Interviewer: The target is a ricin B lectin domain-containing protein from Rhizophagus: MYKYFLTLHCLKTTLQNKIKMKFNLFLLLLATLLAVGSSQQQKTYTIRDPKSKLYWAADKTNHIGLQVAGAKWILTTAPGGFTISPSNNPDLYVTYKGNGNLLTLEGNIFQLNQEWIFVPSKASEHAIQLVQHSNQFANIGNNGFIIAGTNQLGWIFEEK

The starting nanobody, numbered sequentially, is: EVQLQESGGGLVQAGGSLRLSCAASGSISRYSILGWYRQAPGKQREVVAVIRSNGDTEYVDSVKGRFTISRDNAKNTVYLQMNSLKPEDTAVYYCNVLLGGYGDDSEWGKGTLVTVSS

Backbone model:
């Protein structure tokens, strides 16, 4: 009787430890997902023009241009949409500066002109819409710089 | 909408050179980016080189130092000088344009075949 009771207790304890370890692993995975903005494990994306096959990339003047080599971007949830940051400088945010003007990378603004919605369009494309003004989208300007404009251009996001 | 016609492809031995031309049906001076692309059999079309309206150029790493993109606005023509050709450069080559803003509806041309033999 005592021998079988100890064996059954040991089996119950082992099963409870497996369940506890599986649940602790789930909590660890959930905690890493919630810490996306501060972790090396956070997802990064390229942003590509489907027509030219060129990618968003920051230049040294903190503007965004279409380039052959794809830069990586961090998409972070915000109250009205998402912020967009270069992965190599995540304290800078894609910022609206008015219709027809260049989008800029700025770190001193925590307002709606840095919040974007990704609106599905044809196939796997998304328009990049400003939260602050629903008629403003990421567009292509002179020399392939990214500007604000009223056309709903589609962009391709690819996790990298 | 501008129409584009590629020419200058052919068969060349490894280490050789070719110059591709892209003739446009209208002015190319107002396009933000002019580019050369290539598609090898069974692969996706990919960018090779671009030239911006301000004259800046950019190349994919595999052709850097060997290929040179240029343009002649007076002739509405874009060029790709290809030197030190390798068998892996074998593809159909295409040009295309990107208009500043939106509304660019340029169609791909037929391309020009470049075959590099070893």
């Amino acid at each position: 009787m005592y021998k079988y009771f100890l064996t059954l207790h040991c089996l119950k304890t082992t099963l409870q430890n497996k369940i506890k370890m599986k649940f602790n692993l789930f909590l660890l995975l959930l905690a890493t997902l919630l810490a996306v903005g501060s972790s090396q494990q956070q997802k990064t994306y390229t942003i590509r023009d489907p027509k030219s096959k060129l990618y968003w990339a920051a230049d040294k003047t903190n503007h965004i241009g279409l380039q052959v080599a794809g830069a990586k971007w961090i998409l972070t949830t915000a109250p009205g949409g998402f912020t967009i940051s270069p992965s190599n400088n995540p304290d800078l945010y894609v910022t609206y500066k008015g219709n027809g003007n260049l989008l800029t990378l700025e770190g001193n603004i925590f307002q709606l002109n840095q919040e974007w919605i990704f609106v599905p369009s044809k196939a796997s494309e998304h328009a990049i819409q400003l939260v602050q003004h629903s008629n403003q989208f990421a567009n292509i300007g002179n020399n392939g710089f990214i500007i604000a404009g009223t056309n709903q251009l589609g962009w391709i996001f690819e996790e990298k | 909408e501008v129409q584009l016609q590629e020419s200058g492809g052919g068969l060349v031995q490894a280490g050789g050179s070719l110059r591709l031309s892209c003739a446009a049906s209208g002015s190319i001076s107002r396009y933000s980016i002019l580019g050369w692309y290539r598609q090898a059999p069974g692969k996706q079309r990919e960018v090779v080189a671009v030239i911006r309206s301000n004259g800046d150029t950019e190349y994919v790493d595999s052709v850097k130092g060997r290929f040179t993109i240029s343009r002649d606005n007076a002739k509405n023509t874009v060029y790709l000088q290809m030197n030190s050709l390798k068998p892996e450069d074998t593809a159909v080559y295409y040009c295309n344009v990107l208009l500043g803003g939106y509304g660019d509806d340029s169609e791909w041309g037929k391309g020009t075949l470049v075959t590099v033999s070893s």

Designer: All structures and binding effects here are computed, not measured, and may be mistaken.

Interviewer: How do the binder mutations p.Ile33Thr and p.Val50Ala change affinity?

Designer: They probably lower it sharply. Ile33 in CDR1 and Val50 in CDR2 both rest against target Leu54, and Ile33 also meets target Gly144. The mutant has no reliable docking, perhaps because smaller side chains leave that hydrophobic patch poorly covered. The starting design remains the parent.

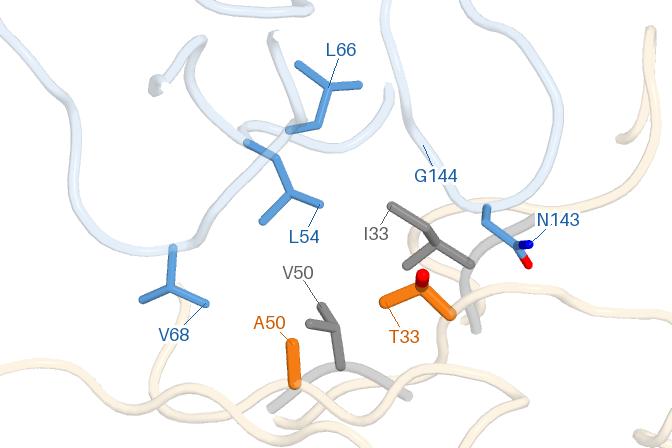
Binder p.Ile33Thr and p.Val50Ala near target Leu54 and Gly144, with old side chains gray, new ones orange and target residues blue. Only one of the repeated predictions is pictured each time, with dashes for its possible hydrogen bonds; the text follows the consensus of the predictions, so the two can differ.

Interviewer: Does the mutant with p.Glu58Asp and p.Asp104Gly hold on more tightly?

Designer: Seemingly not; its grip loosens. In CDR2, the shorter Asp58 keeps the hydrogen bond to target Val68's backbone but loses target Gln67. In CDR3, position 104 goes from no steady contact to grazing target Lys51 and Ile140. Contacts with target Asn143 and Asn151 also drop away, and either mutation could be responsible.

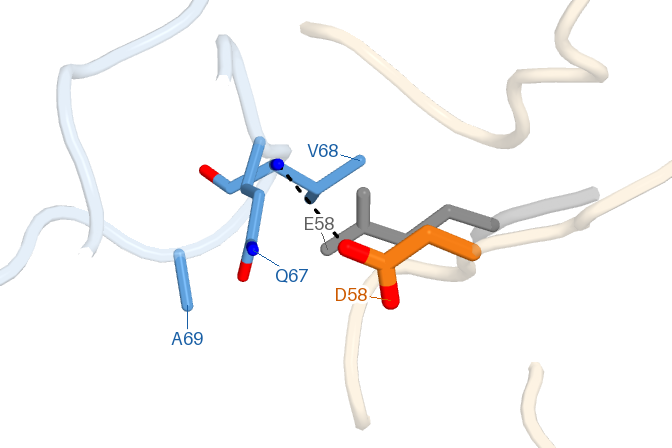
Binder p.Glu58Asp beside target Gln67, Val68 and Ala69.

Interviewer: Tell me whether p.Glu58Gly with p.Ser106Tyr gains or loses affinity.

Designer: It loses a great deal of predicted affinity, and its placement becomes uncertain. Glycine removes the side chain that bonds to target Val68, a plausible cost. Ser106 in CDR3 has no steady target contact, though a bulky tyrosine there could also interfere.

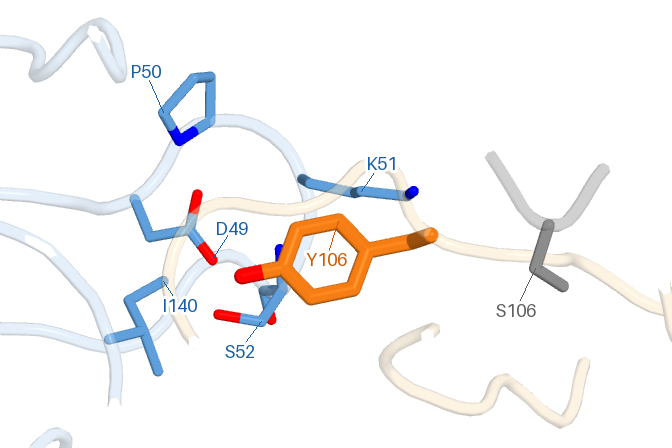
Binder p.Ser106Tyr, overlaid on the parent's pose, near target Lys51, Ser52 and Ile140.

Interviewer: Do p.Tyr59Lys and p.Leu98Tyr compromise recognition?

Designer: Yes, severely, in the prediction. Tyr59 in CDR2 only brushes target Val68, while Leu98 in CDR3 makes a hydrophobic contact with target Ile140. Tyrosine may be too large there, but no dependable complex emerges to check that against.

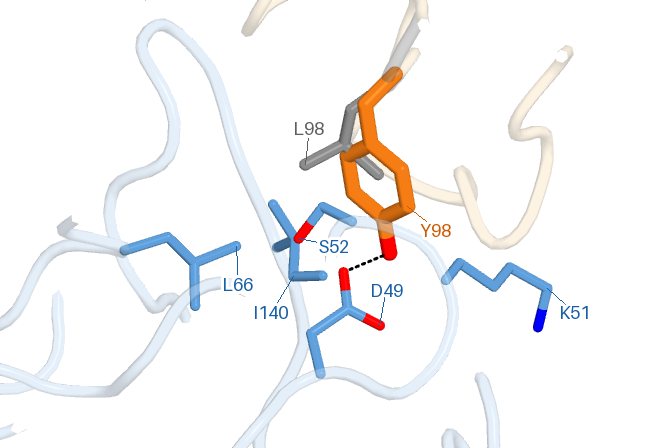
Binder p.Leu98Tyr near target Lys51, Ser52 and Ile140.

Interviewer: How does p.Asn54Gly with p.Asp104Gly stack up against the parent?

Designer: Far behind on predicted binding, with no trustworthy pose. Asn54 in CDR2 lies against target Asn143 and bonds to it through its own backbone. Glycine could keep that bond, but it gives up the packing, and the new glycines may loosen both loops.

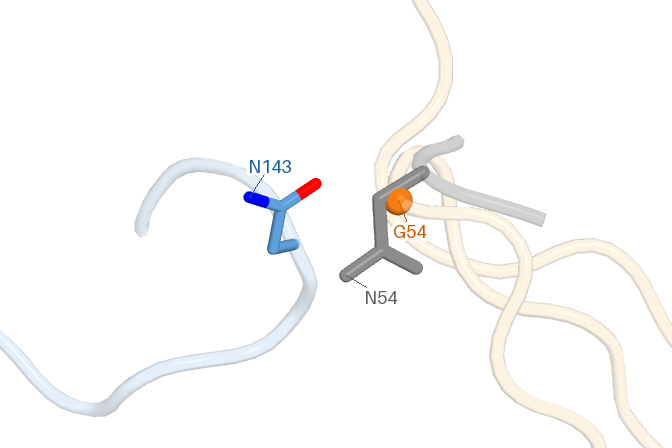
Binder p.Asn54Gly beside target Asn143.

Interviewer: How does p.Glu58Gln alone change affinity?

Designer: It probably lowers it. Gln58 keeps glutamate's contacts with target Gln67 and Val68, including the hydrogen bond. Elsewhere, binder Ser53 loses its backbone bond to target Asn143, but other contacts appear, so contacts alone don't explain the drop. A negative charge may suit this position, since carboxylates are strong hydrogen bond acceptors.

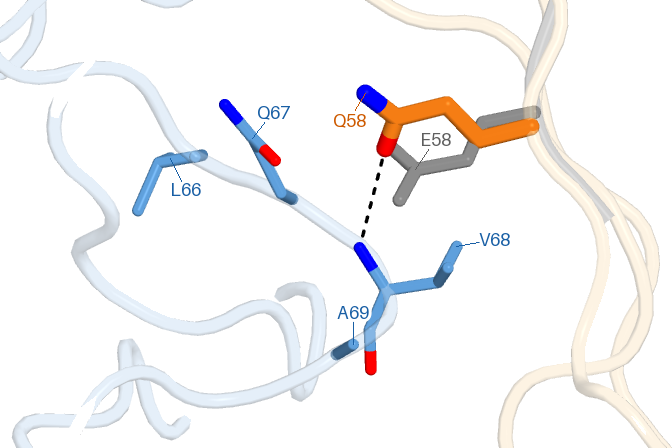
Binder p.Glu58Gln beside target Gln67 and Val68.

Interviewer: Does the mutant with p.Ser32Ala and p.Asp56Ser hold on more tightly?

Designer: Seemingly yes, and it becomes the parent. Ser32 in CDR1 bonds to target Gly141's backbone and sits against target Asn142 and Asn143, whereas Ala32 only skims that loop. Position 56 in CDR2 has no steady contact either way. The contacts don't explain the gain, but the serine's bond appears dispensable.

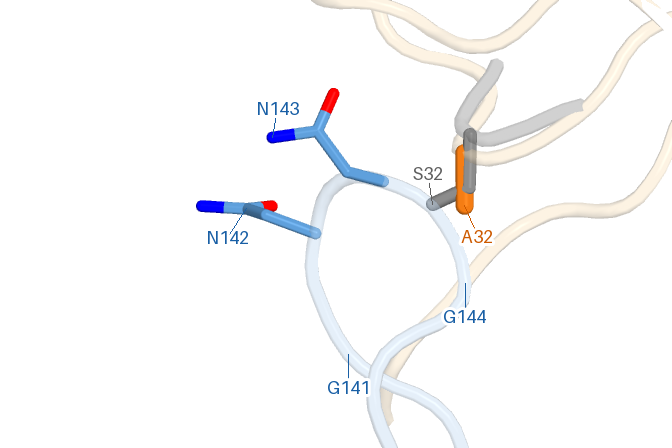
Binder p.Ser32Ala beside target Gly141, Asn142, Asn143 and Gly144.

Interviewer: Tell me whether p.Leu98Ile with p.Asp104Tyr gains or loses affinity.

Designer: It is expected to lose affinity. Ile98, branched nearer the backbone, leaves target Ile140 for target Lys51 and Ser52. Tyr104 lies against that lysine and bonds to it through its own backbone, where Asp104 hardly reaches it. These additions may not repay the lost hydrophobic contact or negative charge.

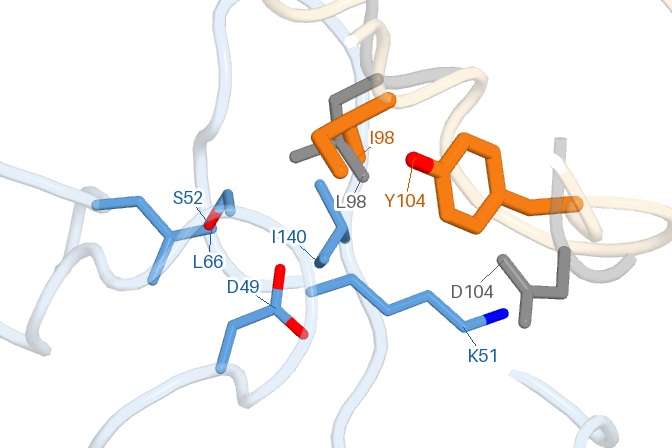
Binder p.Leu98Ile and p.Asp104Tyr near target Lys51, Ser52 and Ile140.

Interviewer: Do p.Gly101Arg and p.Tyr102Phe, both in CDR3, compromise recognition?

Designer: Yes, predicted recognition suffers badly. Arg101 keeps glycine's backbone bond with target Ile140 and adds contact with target Ile147. Phe102, lacking the hydroxyl, loses a faint contact with target Asn151. That seems too little to explain the fall; the loop may need glycine's conformational freedom or dislike the positive charge.

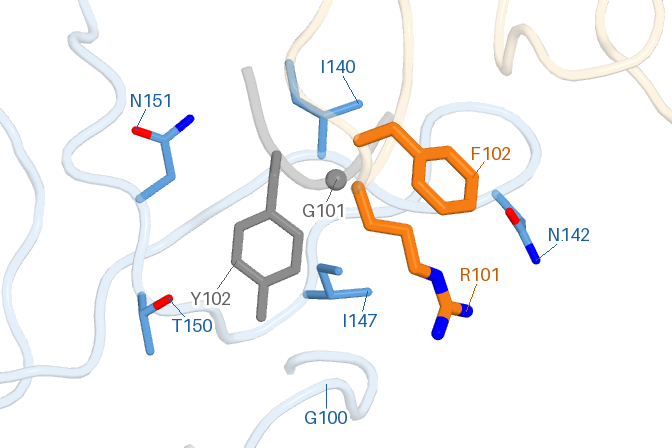
Binder p.Gly101Arg and p.Tyr102Phe near target Ile140, Ile147 and Asn151.

Interviewer: How does p.Tyr102Phe with p.Asp104Arg compare with the parent?

Designer: It falls far behind in modelled binding. Phe102 again misses target Asn151, and Arg104 grazes target Lys51 and Leu153, bringing like charges together. Binder Asn54 also loses its hold on target Asn143. Repulsion is plausible, but both mutants containing Phe102 fare badly, so the blame stays open.

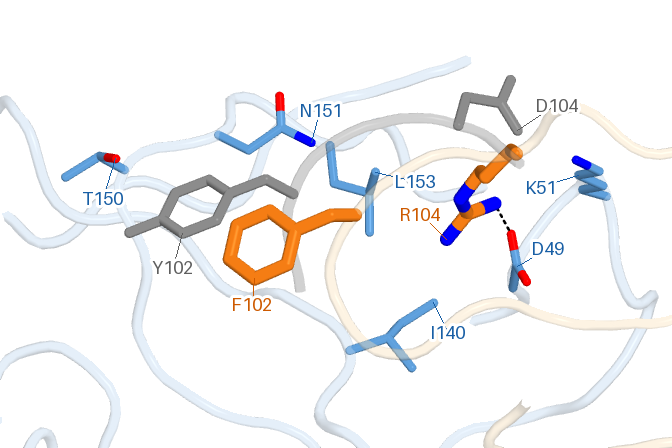
Binder p.Tyr102Phe and p.Asp104Arg near target Lys51, Asn151 and Leu153.

Interviewer: What do p.Glu58His and p.Gly100Ser do to affinity?

Designer: They probably cut it steeply, and the docking becomes unreliable. In this parent, Glu58 bonds to the backbones of target Val68 and Ala69, which a largely neutral ring may not manage. Gly100 in CDR3 lightly touches target Ile140 and Gly141, and serine might restrict the loop.

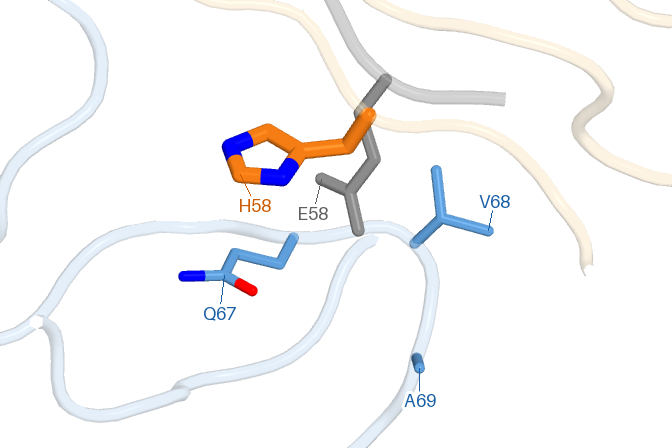
Binder p.Glu58His beside target Gln67, Val68 and Ala69.

Interviewer: Does the p.Ile33Ser mutant grip more tightly?

Designer: Seemingly not; its grip loosens greatly. The parent's Ile33 nestles against target Leu54, Leu66 and Gly144, while the mutant has no convincing pose. A small polar side chain presumably cannot cover those leucines.

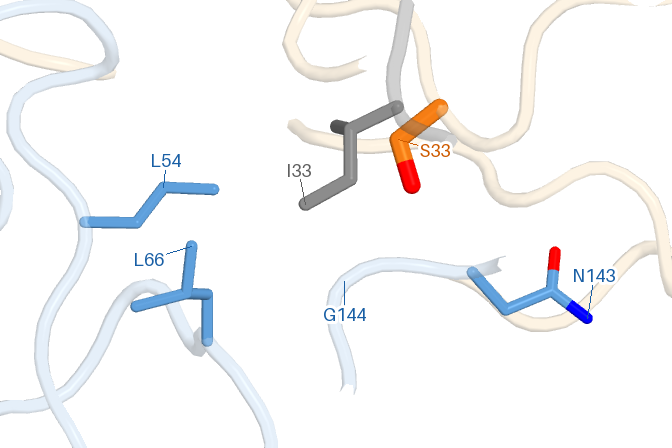
Binder p.Ile33Ser near target Leu54, Leu66 and Gly144.

Interviewer: Tell me whether p.Ile33Thr alone gains or loses affinity.

Designer: It loses heavily in the prediction, again without a credible pose. Threonine branches like isoleucine but is shorter and polar, so the target's leucines seem to need hydrophobic bulk. This mutation could account for the first mutant's loss, leaving the effect of p.Val50Ala unknown.

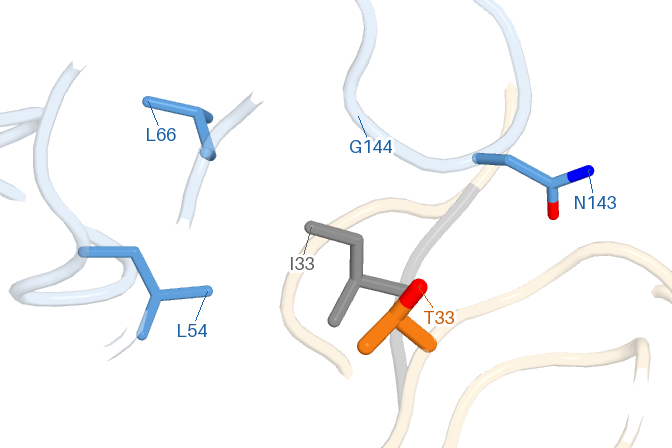
Binder p.Ile33Thr near target Leu54, Leu66 and Gly144.

Interviewer: Do p.Ser53Asn and p.Asp105Glu compromise recognition?

Designer: No, predicted recognition improves, and this mutant becomes the parent. Ser53 in CDR2 bonds to target Asn143 through both backbone and side chain; Asn53 keeps only the backbone bond. Position 105 in CDR3 stays acidic and without steady contact. Nothing in those contacts accounts for the gain, and neither mutation can take sole credit.

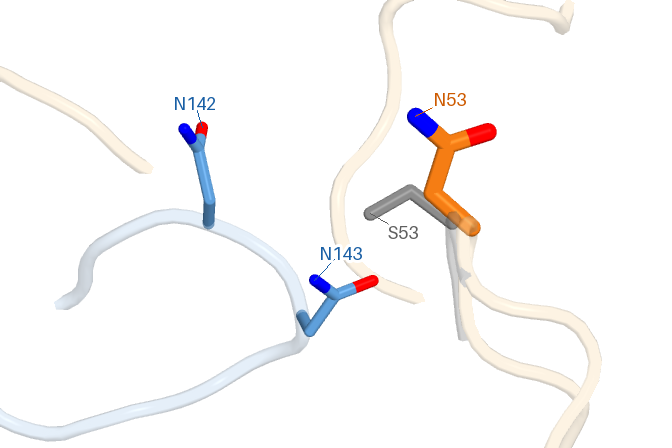
Binder p.Ser53Asn beside target Asn142 and Asn143.

Interviewer: How does p.Glu58Ile with p.Gly101Ala stack up against this parent?

Designer: Far behind in computed binding, with its position on the target unresolved. Isoleucine's side chain cannot make Glu58's hydrogen bond to target Val68. Alanine may constrain the backbone where Gly101 pairs with target Ile140. Either could matter.

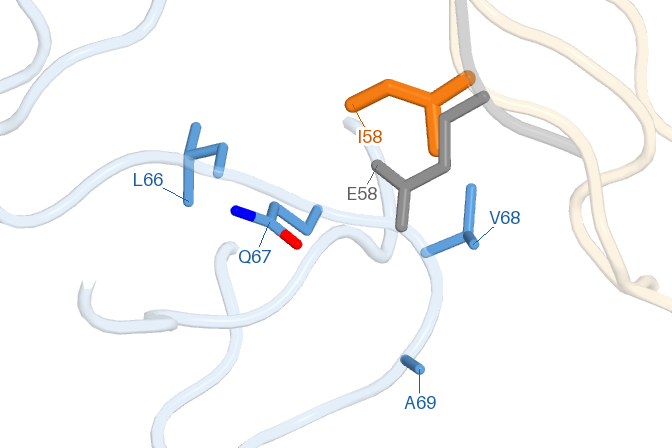
Binder p.Glu58Ile beside target Gln67 and Val68.

Interviewer: How does p.Glu58Asp alone change affinity?

Designer: It probably raises it, and the mutation is carried forward. Asp58 keeps the charge and the bond to target Val68 but gives up target Gln67. Binder Val50 slips off target Val68, while binder Asp104 gains a backbone bond to target Lys51, so the shorter acid may let the nanobody settle differently. Its earlier loss could reflect the accompanying p.Asp104Gly or the different parent.

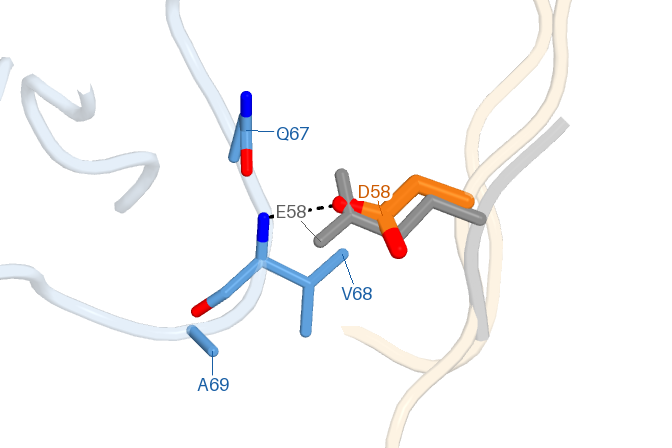
Binder p.Glu58Asp beside target Gln67, Val68 and Ala69.

Interviewer: Does the mutant with p.Gly100Asn and p.Gly101Lys hold on more tightly?

Designer: Seemingly not; its hold weakens. Position 100 trades a light touch on target Ile140 for packing against target Gly141. Lys101 loses the backbone bond with target Ile140 and just reaches target Asn151, while binder Asp104 loses its bond to target Lys51 and contact with target Leu153. Replacing both glycines likely reshapes CDR3.

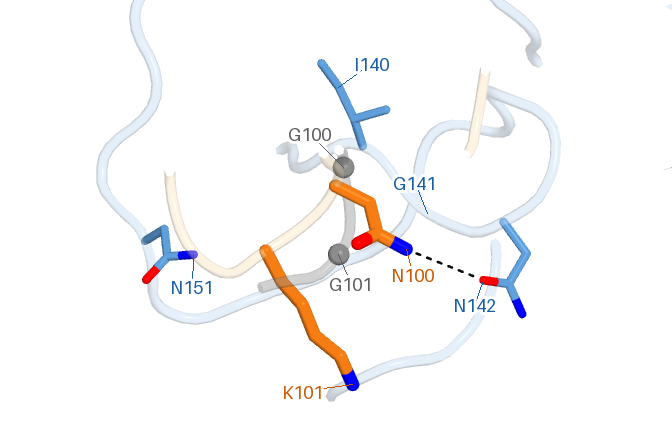
Binder p.Gly100Asn and p.Gly101Lys near target Ile140, Gly141 and Asn151.

Interviewer: Which design comes out best overall?

Designer: The one carrying p.Ser32Ala, p.Ser53Asn, p.Asp56Ser, p.Glu58Asp and p.Asp105Glu. It is predicted to bind far better than the start, with a confidently modelled interface. Its sequence is: EVQLQESGGGLVQAGGSLRLSCAASGSISRYAILGWYRQAPGKQREVVAVIRNNGSTDYVDSVKGRFTISRDNAKNTVYLQMNSLKPEDTAVYYCNVLLGGYGDESEWGKGTLVTVSS

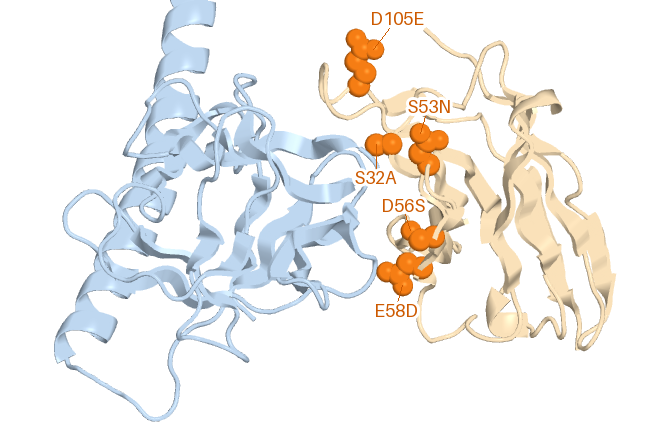
The final complex, with the target pale blue, the binder pale orange and side chains that differ from the start as orange spheres.

Interviewer: What does this target want from a binder?

Designer: The predictions favor hydrophobic cover for target Leu54 and Leu66, above all from binder Ile33, with Val47 and Val50 alongside, and Leu98 against target Ile140. They favor an acid at binder position 58, aspartate in the best design, bonding to target Val68's backbone.

Binder Tyr37 and Arg52, both untested, bond to the backbones of target Ser52 and Leu66. The backbones of binder Asn53 and Asn54 hold target Asn143, and that of Gly101 pairs with target Ile140. Binder Asp104 ends up in a salt bridge with target Lys51.

The predictions argue against small polar residues at binder position 33 and against removing the charge at 58. They also discourage replacing Asn54, Leu98, Gly100, Gly101, Tyr102 or Asp104, though that evidence comes only from paired mutations.